# Substitutions in a minibinder against a DUF4242 domain-containing protein

The target is a bacterial DUF4242 domain-containing protein.

Target sequence: MAPMHTYMVDCDLPGMTREQLAGSQARIQRACEQAAARGDVVRYLRAIWVPVDGRVMYLFQAPDATAVEAVCRAAEVPFLRVVDAVDGNGL

Starting binder sequence: NDEVEDGITTEQLDRLIDLLKDVRIPGDPDFVFPDEAGSVRGPKPKFSDVISALSDEQLDFFRSFGFSDNEIYLVVLEVRELARERRRRQ

Modelled complex:
Amino acid sequence: MAPMHTYMVDCDLPGMTREQLAGSQARIQRACEQAAARGDVVRYLRAIWVPVDGRVMYLFQAPDATAVEAVCRAAEVPFLRVVDAVDGNGL
Amino acid sequence: NDEVEDGITTEQLDRLIDLLKDVRIPGDPDFVFPDEAGSVRGPKPKFSDVISALSDEQLDFFRSFGFSDNEIYLVVLEVRELARERRRRQ
């Protein structure tokens, strides 16, 4: 019963095509499956893509940011930052 | 395929970003994110302050796509940063 938090991975990827985004999502999903096989539950939720600004935001649920970063590295997704949704109430 | 399978289309997201760029959050003058030093932010606005700053229409838009309130919070924070970046490029 590990608590899961919501994370956003903010990416600066100018010039990305729809095909490249789909490829990244597939790699992220595979990386999440591989992490789960190791007992590190990272759930990929969705991507939000702003083509005009060249920005992609990937949303995850995970026990900590380190698990999310590991998934992104395994998926070969470069990122600017990982942001959590923690406030004073813990979730 | 242009396809945001269980998500929102690029056009819908662009409208959302335009809709959110001028949202004011109590105690947060311009809704600032910390920059590229990693995942660390300066003082985050309170979760309830961000959610209550959105209109019912804005919340319904997010929720119609299955976004949780935690996801909405994070997207609002990032959209505000994008809006600030756009203003600097003007």

All structures and effects described here are model predictions, and none has been checked by experiment.

## 1. Mutant R41S/N70A/E78L

The starting binder is the first template. Its loop residue Arg41 has no stable target contact. In helix 4, Asn70 rests on target Thr6 and Ala85, while Glu78 lies against target Met8 and Met57, pairing with Arg55 but sitting near the like-charged Asp10.

The predicted effect is positive, and this mutant becomes the template. Ser41 remains uninvolved, Ala70 keeps target Thr6, and Leu78 keeps target Met57. Binder Phe33 now reaches target Met8, and binder Lys44 and Phe47 gain hydrogen bonds with target Val86 and Asp87. Removing an acid from beside the methionines and Asp10 may outweigh the lost salt bridge, although no substitution is isolated.

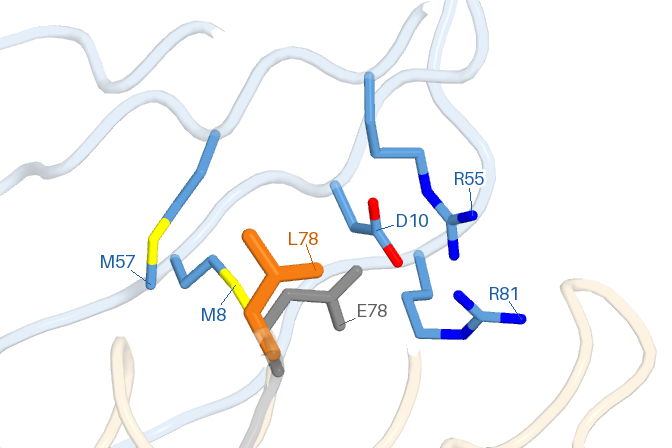
E78L (old side chain gray, new orange) beside target Met8, Asp10, Arg55 and Met57 (blue). Only one of the repeated predictions is pictured each time, with dashes for its possible hydrogen bonds; the discussion ignores those that don't recur across predictions.

## 2. Mutant D6N

Binder Asp6, in a loop, only grazes target Ala47.

The mutant ranks about level with the template, which is retained. Asn6 brushes target Gln25, Arg46 and Ala47. Such marginal contact suggests that the charge here matters little.

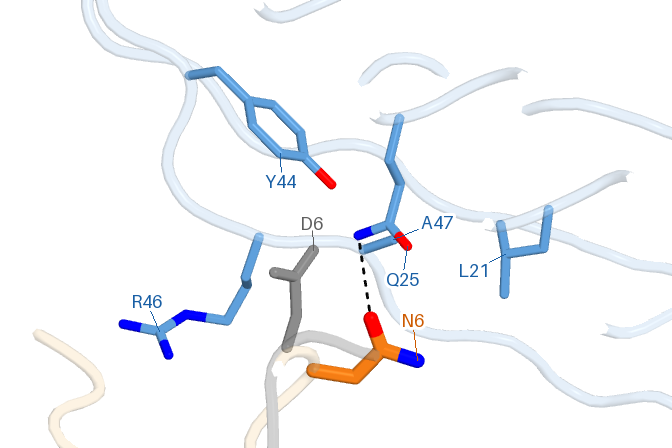
D6N near target Gln25, Arg46 and Ala47.

## 3. Mutant D6Y/K46Q/L82Q

Binder Asp6 and Lys46 lightly touch target Ala47 and Asp87, respectively. Leu82, in helix 4, lies against target Val50, Asp53 and Arg55.

The predicted effect is strongly negative. Tyr6 meets target Gln25, Tyr44 and Arg46 and hydrogen-bonds to Gln29, while Gln46 reaches target Asn89. Gln82 retains only target Arg55, and nearby helix 4 contacts rearrange. Losing nonpolar cover over target Val50 may cost more than the new loop contacts return.

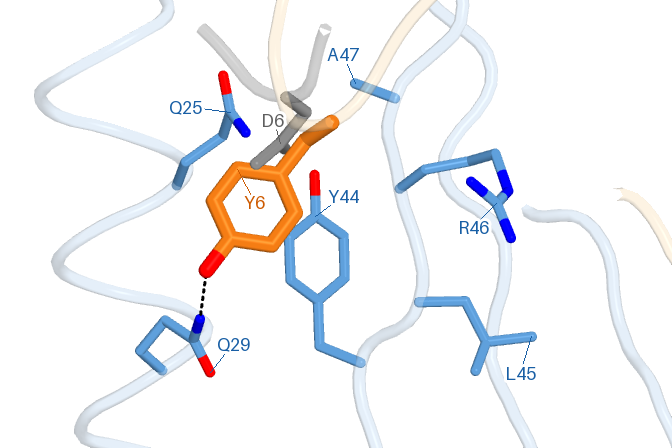
D6Y among target Gln25, Gln29, Tyr44 and Arg46.

## 4. Mutant F33R/E71K

Binder Phe33 rests on target Met8, Arg81 and Val83. Glu71, in helix 4, lies against target Leu45 and Leu59 and forms a salt bridge with Arg46.

This mutant ranks far worse, and no reliable binding pose emerges. Both substitutions put a positive charge where the old residue met a target arginine, so repulsion is a plausible cause.

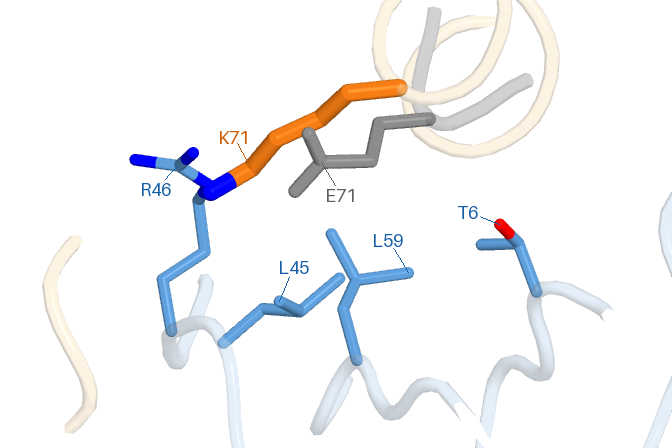
E71K, overlaid on the template's pose, with target Leu45, Arg46 and Leu59.

## 5. Mutant T10F/L82F

Binder Thr10, in strand 2, touches target Pro51, and Leu82 spans target Val50, Asp53 and Arg55.

The pair ranks worse than the template. Phe10 adds target Val50 to its Pro51 contact, while Phe82 keeps target Val50 and Arg55 but loses Asp53. Two rings around the same valine may be too bulky, though either could be responsible alone.

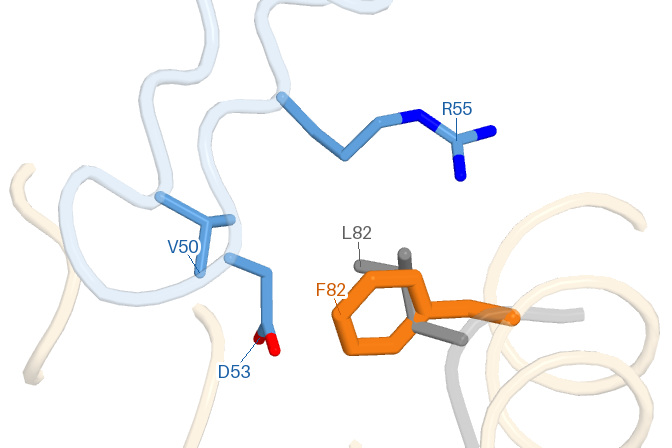
L82F beside target Val50, Asp53 and Arg55.

## 6. Mutant F33Y/E36W/K46M

All three substitutions fall in binder loops. Phe33 contacts target Met8, Arg81 and Val83, whereas Glu36 and Lys46 only skim target Leu80 and Asp87, respectively.

Here the predicted effect is negative. Neither Tyr33 nor Trp36 settles on the target, Met46 remains peripheral, and binder Pro34 loses its backbone hydrogen bond to target Arg81. The loop appears to disengage, possibly leaving the added hydrophobic surface exposed.

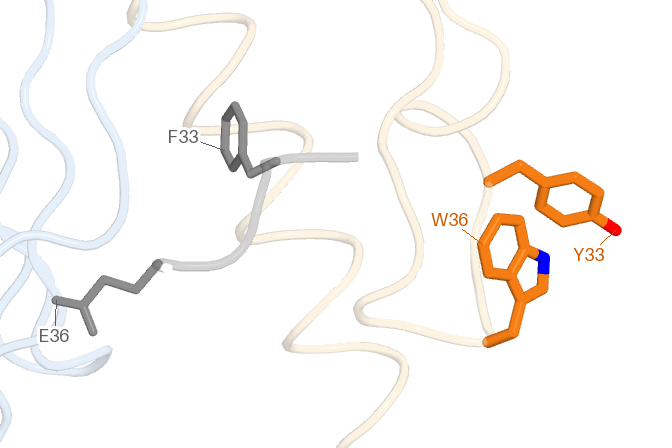
F33Y/E36W, with the old binder overlaid on the new pose and no target residue near enough to draw.

## 7. Mutant A70M/L82I/R86K

Along binder helix 4, Ala70 touches target Thr6, Leu82 contacts target Val50, Asp53 and Arg55, and Arg86 pairs with target Asp53.

The combination ranks much worse. Met70 adds target Ala85 and Lys86 preserves the salt bridge, but Ile82 loses target Val50, and binder Phe65 loses its backbone hydrogen bond to target Arg46. The β-branched isoleucine may fit the helix less well, but these modest changes do not clearly explain so large a drop.

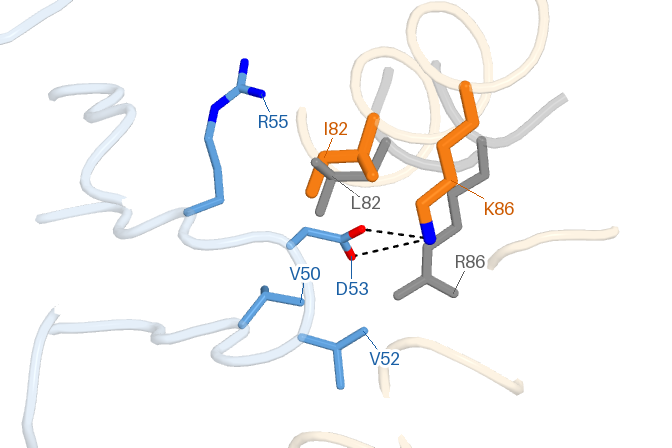
L82I/R86K near target Val50, Asp53 and Arg55.

## 8. Mutant E5S/K44V

Binder Glu5, in strand 1, has no persistent target contact. Loop residue Lys44 forms a salt bridge with target Asp84 and hydrogen-bonds to the backbone of Asp84 and Val86.

A large negative effect is predicted. The pose shifts, Val44 has no lasting contact, and binder Phe33 leaves the target. Ser5 merely skims target Leu21, Gln25 and Ala47 through Trp49. Valine cannot replace the lysine's charge or side-chain hydrogen bonds, so a lost anchor is the likely explanation.

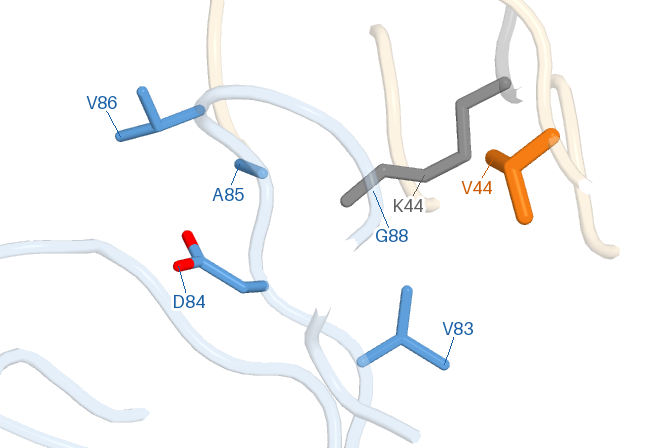
K44V beside target Asp84, Ala85 and Val86.

## 9. Mutant D6N/P34R/L82R

Binder Asp6 grazes target Ala47, the Pro34 backbone hydrogen-bonds to target Arg81, and Leu82 lies on target Val50, Asp53 and Arg55.

The mutant ranks far worse than the template. Asn6 still only grazes the target, and Arg34 loses the hydrogen bond. Arg82 gains a salt bridge to target Asp53 but sits close to target Arg55, while binder Val75 loses target Met57. Since D6N alone is neutral, the new arginines are the probable cause, each bringing positive charge near a target arginine.

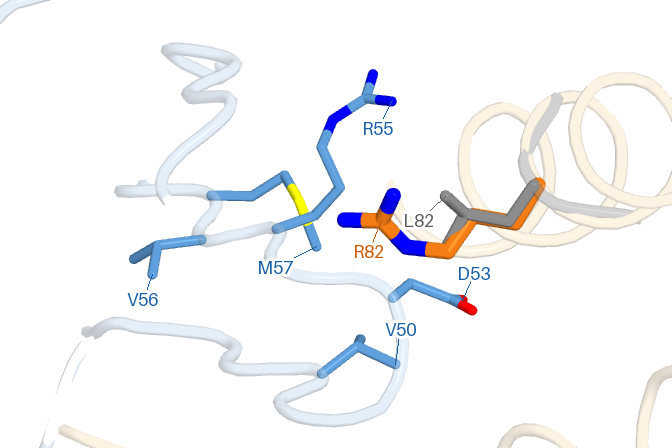
L82R among target Val50, Asp53, Arg55 and Met57.

## 10. Mutant K44P/L78R

Binder Lys44 bonds to target Asp84 and Val86, and Leu78 rests on target Met57.

The predicted effect is strongly negative, with no dependable pose. Proline removes the lysine's polar interactions and constrains the loop, while Arg78 would place a charge against target Met57, near Arg55. Either could disrupt the interface.

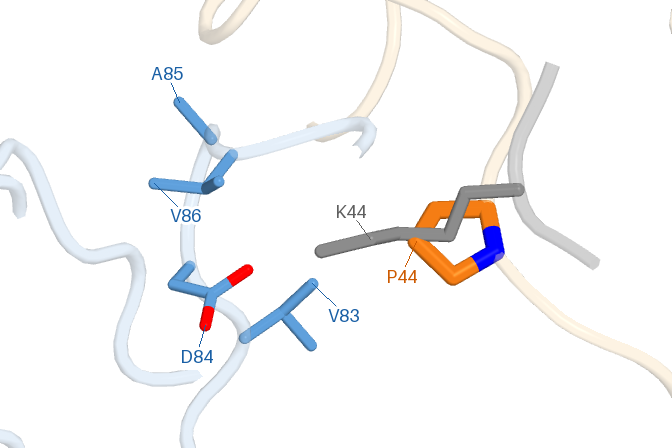
K44P, overlaid on the template's pose, with target Asp84 and Val86.

## 11. Mutant L13K/A70Q/L78H

Binder Leu13, in helix 1, contacts target Ile48, Trp49 and Val50. Ala70 touches target Thr6, and Leu78 touches target Met57.

This mutant ranks worse. Lys13 exchanges its hydrophobic packing for a hydrogen bond to the target Ala47 backbone, and Gln70 adds target Ala85. His78 contacts target Met8 and Met57 and hydrogen-bonds to Asp10, while binder Phe33 detaches. The new polar bonds may not repay the loss of two leucines from greasy surfaces.

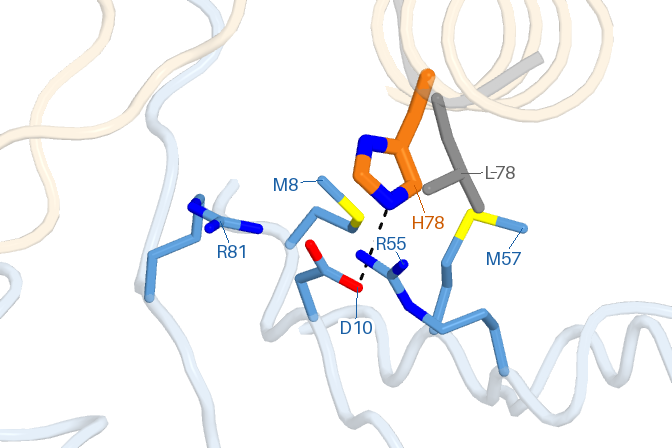
L78H with target Met8, Asp10 and Met57.

## 12. Mutant L78R/E81R

In binder helix 4, Leu78 lies on target Met57, and Glu81 has only slight contact with target Arg55.

The double substitution ranks far worse and yields no trustworthy pose. Two added positive charges near target Arg55 probably repel it. Both mutants carrying L78R lose a reliable pose, although neither tests it alone.

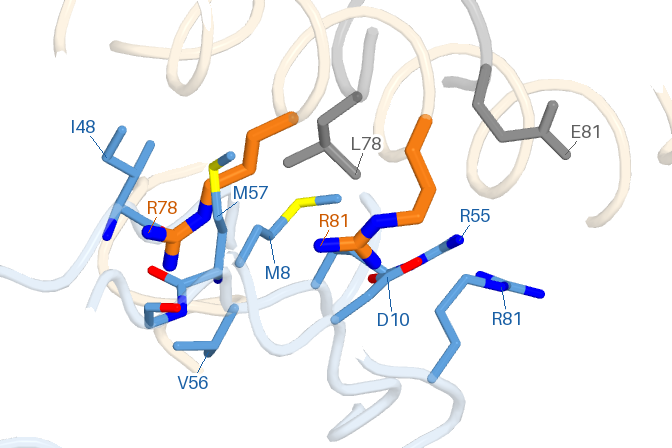
L78R/E81R, overlaid on the template's pose, near target Met8, Asp10, Arg55 and Met57.

## 13. Mutant E5Y/L13W/I17E

Binder Glu5 has no stable contact. In helix 1, Leu13 meets target Ile48, Trp49 and Val50, and Ile17 also touches Val50.

The predicted effect is essentially neutral, so the template stays. Tyr5 settles against target Tyr44 and Arg46, and binder Ile8 gains target Ile48. Trp13 keeps only target Val50, and Glu17 makes no lasting contact. Gains near the binder's N-terminus may offset the losses in helix 1.

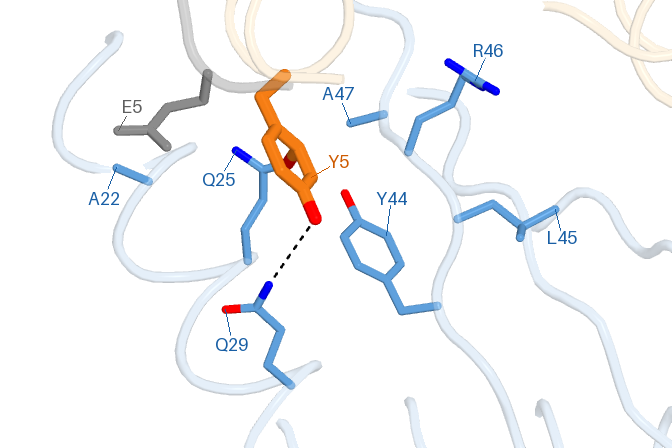
E5Y beside target Tyr44 and Arg46.

## 14. Mutant Y73M/L74Y

In binder helix 4, Tyr73 rests on target Ala85, and Leu74 sits among target Thr6, Tyr7, Met8, Leu59, Val83 and Ala85.

A strongly negative effect is predicted, and the complex cannot be placed with confidence. The closely surrounded site of Leu74 probably cannot accommodate a larger ring with a hydroxyl, though Y73M may also contribute.

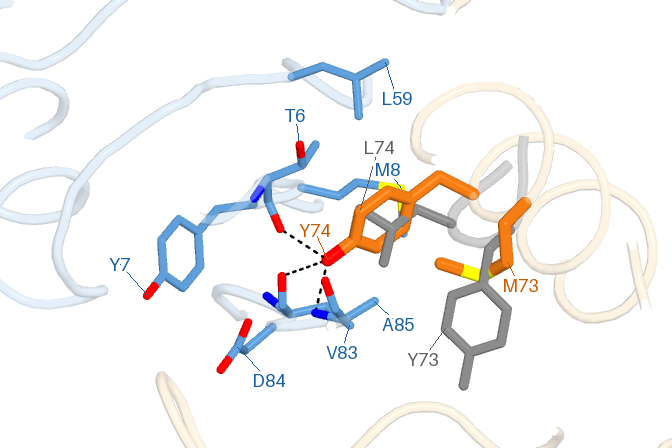
Y73M/L74Y with target Thr6, Tyr7, Met8, Leu59, Val83 and Ala85.

## 15. Mutant D6N/E11F

Binder Asp6 lightly touches target Ala47, and Glu11, in strand 2, has no regular target contact.

The mutant ranks better and becomes the template. Asn6 makes no stable contact, but Phe11 lies on target Ile48 and forms backbone-to-backbone hydrogen bonds with Ala47 and Trp49. Binder Thr9 also pairs with target Ala47, and binder Ile8 reaches target Gln25, although binder Phe65 and Leu74 each lose a contact. With D6N neutral alone, E11F probably drives the gain, its ring covering a hydrophobic residue and helping strand 2 pair with the target's strand.

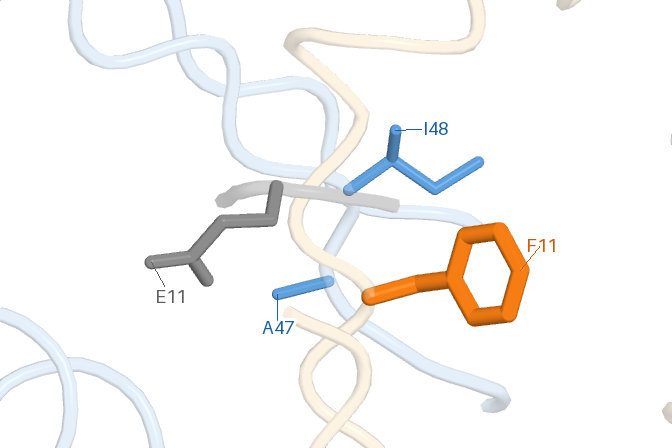
E11F, with the old binder overlaid on the new pose, beside target Ala47 and Ile48.

## 16. Mutant T9W/I17M/L74I

Binder Thr9 pairs through its backbone with target Ala47, and Ile17 touches target Val50. Leu74 contacts target Thr6, Tyr7, Met8, Val83 and Ala85.

Against the new template, the predicted effect is negative. Trp9 keeps the pairing and adds target Ile48 and Trp49, and binder Thr10 hydrogen-bonds to target Arg18. However, Met17 and binder Phe33 lose their contacts, and Ile74 gives up target Tyr7 and Val83. Isoleucine may fill this site less well than leucine, but its share of the effect is unresolved.

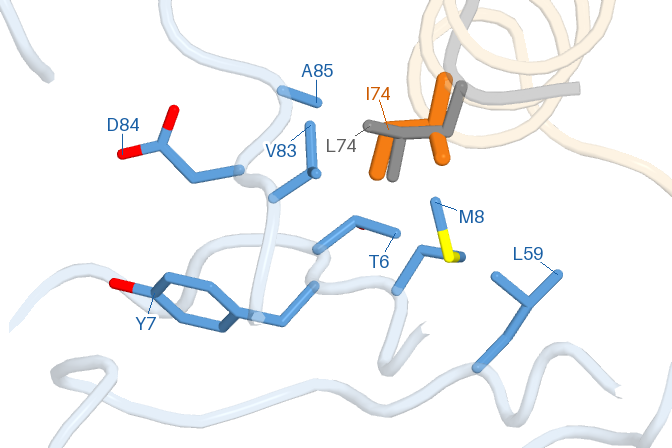
L74I among target Thr6, Tyr7, Met8, Val83 and Ala85.

## 17. Mutant T10V

In the current template, binder Thr10 lies against target Leu21 and hydrogen-bonds to Gln25.

This single substitution ranks better and is carried forward. Val10 instead rests on target Pro51. Valine keeps threonine's strand-favoring branched shape while replacing the hydroxyl with a methyl, which plausibly suits the nonpolar proline. Binder Phe33 loses target Met8, Arg81 and Val83, so those contacts appear dispensable here.

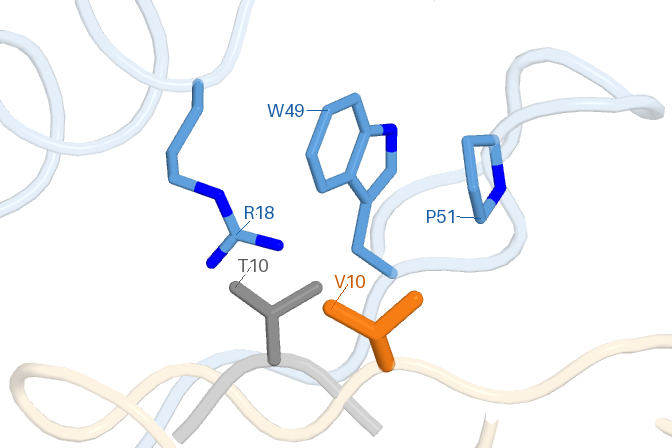
T10V, with the old binder overlaid on the new pose, near target Arg18, Trp49 and Pro51.

## Final design and target preferences

The best design carries D6N/T10V/E11F/R41S/N70A/E78L. It ranks far better than the starting binder, and its interface is predicted with confidence.

Final binder sequence: NDEVENGITVFQLDRLIDLLKDVRIPGDPDFVFPDEAGSVSGPKPKFSDVISALSDEQLDFFRSFGFSDAEIYLVVLLVRELARERRRRQ

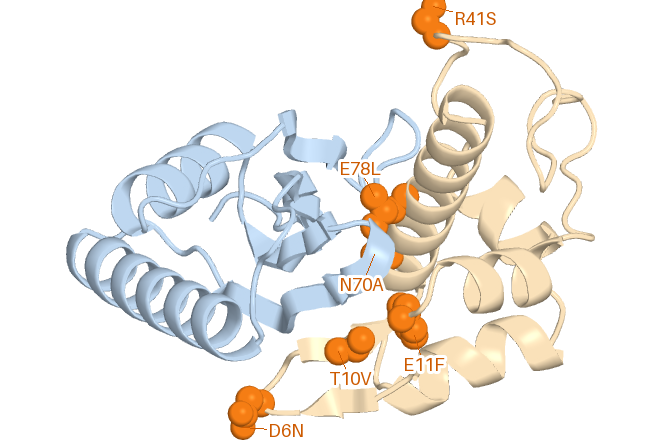
The final complex, with the target pale blue, the binder pale orange and side chains that differ from the start as orange spheres.

The predictions favor a binder that combines strand pairing with a closely fitted helix. Binder Gly7, Thr9 and Phe11 form backbone hydrogen bonds along target Ala47 and Trp49. Nonpolar side chains support this pairing: binder Ile8 on target Leu21, Gln25 and Trp49, Val10 on target Pro51, and the Phe11 ring on target Ile48.

On helix 4, the predictions favor leucine at binder positions 74, 78 and 82, against target Met8 and Val83, Met57, and Arg55, respectively. Complementary charges surround this packing. Binder Glu71 pairs with target Arg46, Glu85 with target Arg55, Arg86 with target Asp53, Lys44 with target Asp84, and both Glu3 and Glu5 with target Arg18.

Mutants rank worse when they add positive charge near target Arg46, Arg55 or Arg81, remove binder Lys44, or replace one of those three leucines. These cautions all rest on combined substitutions, so individual contributions remain inferred.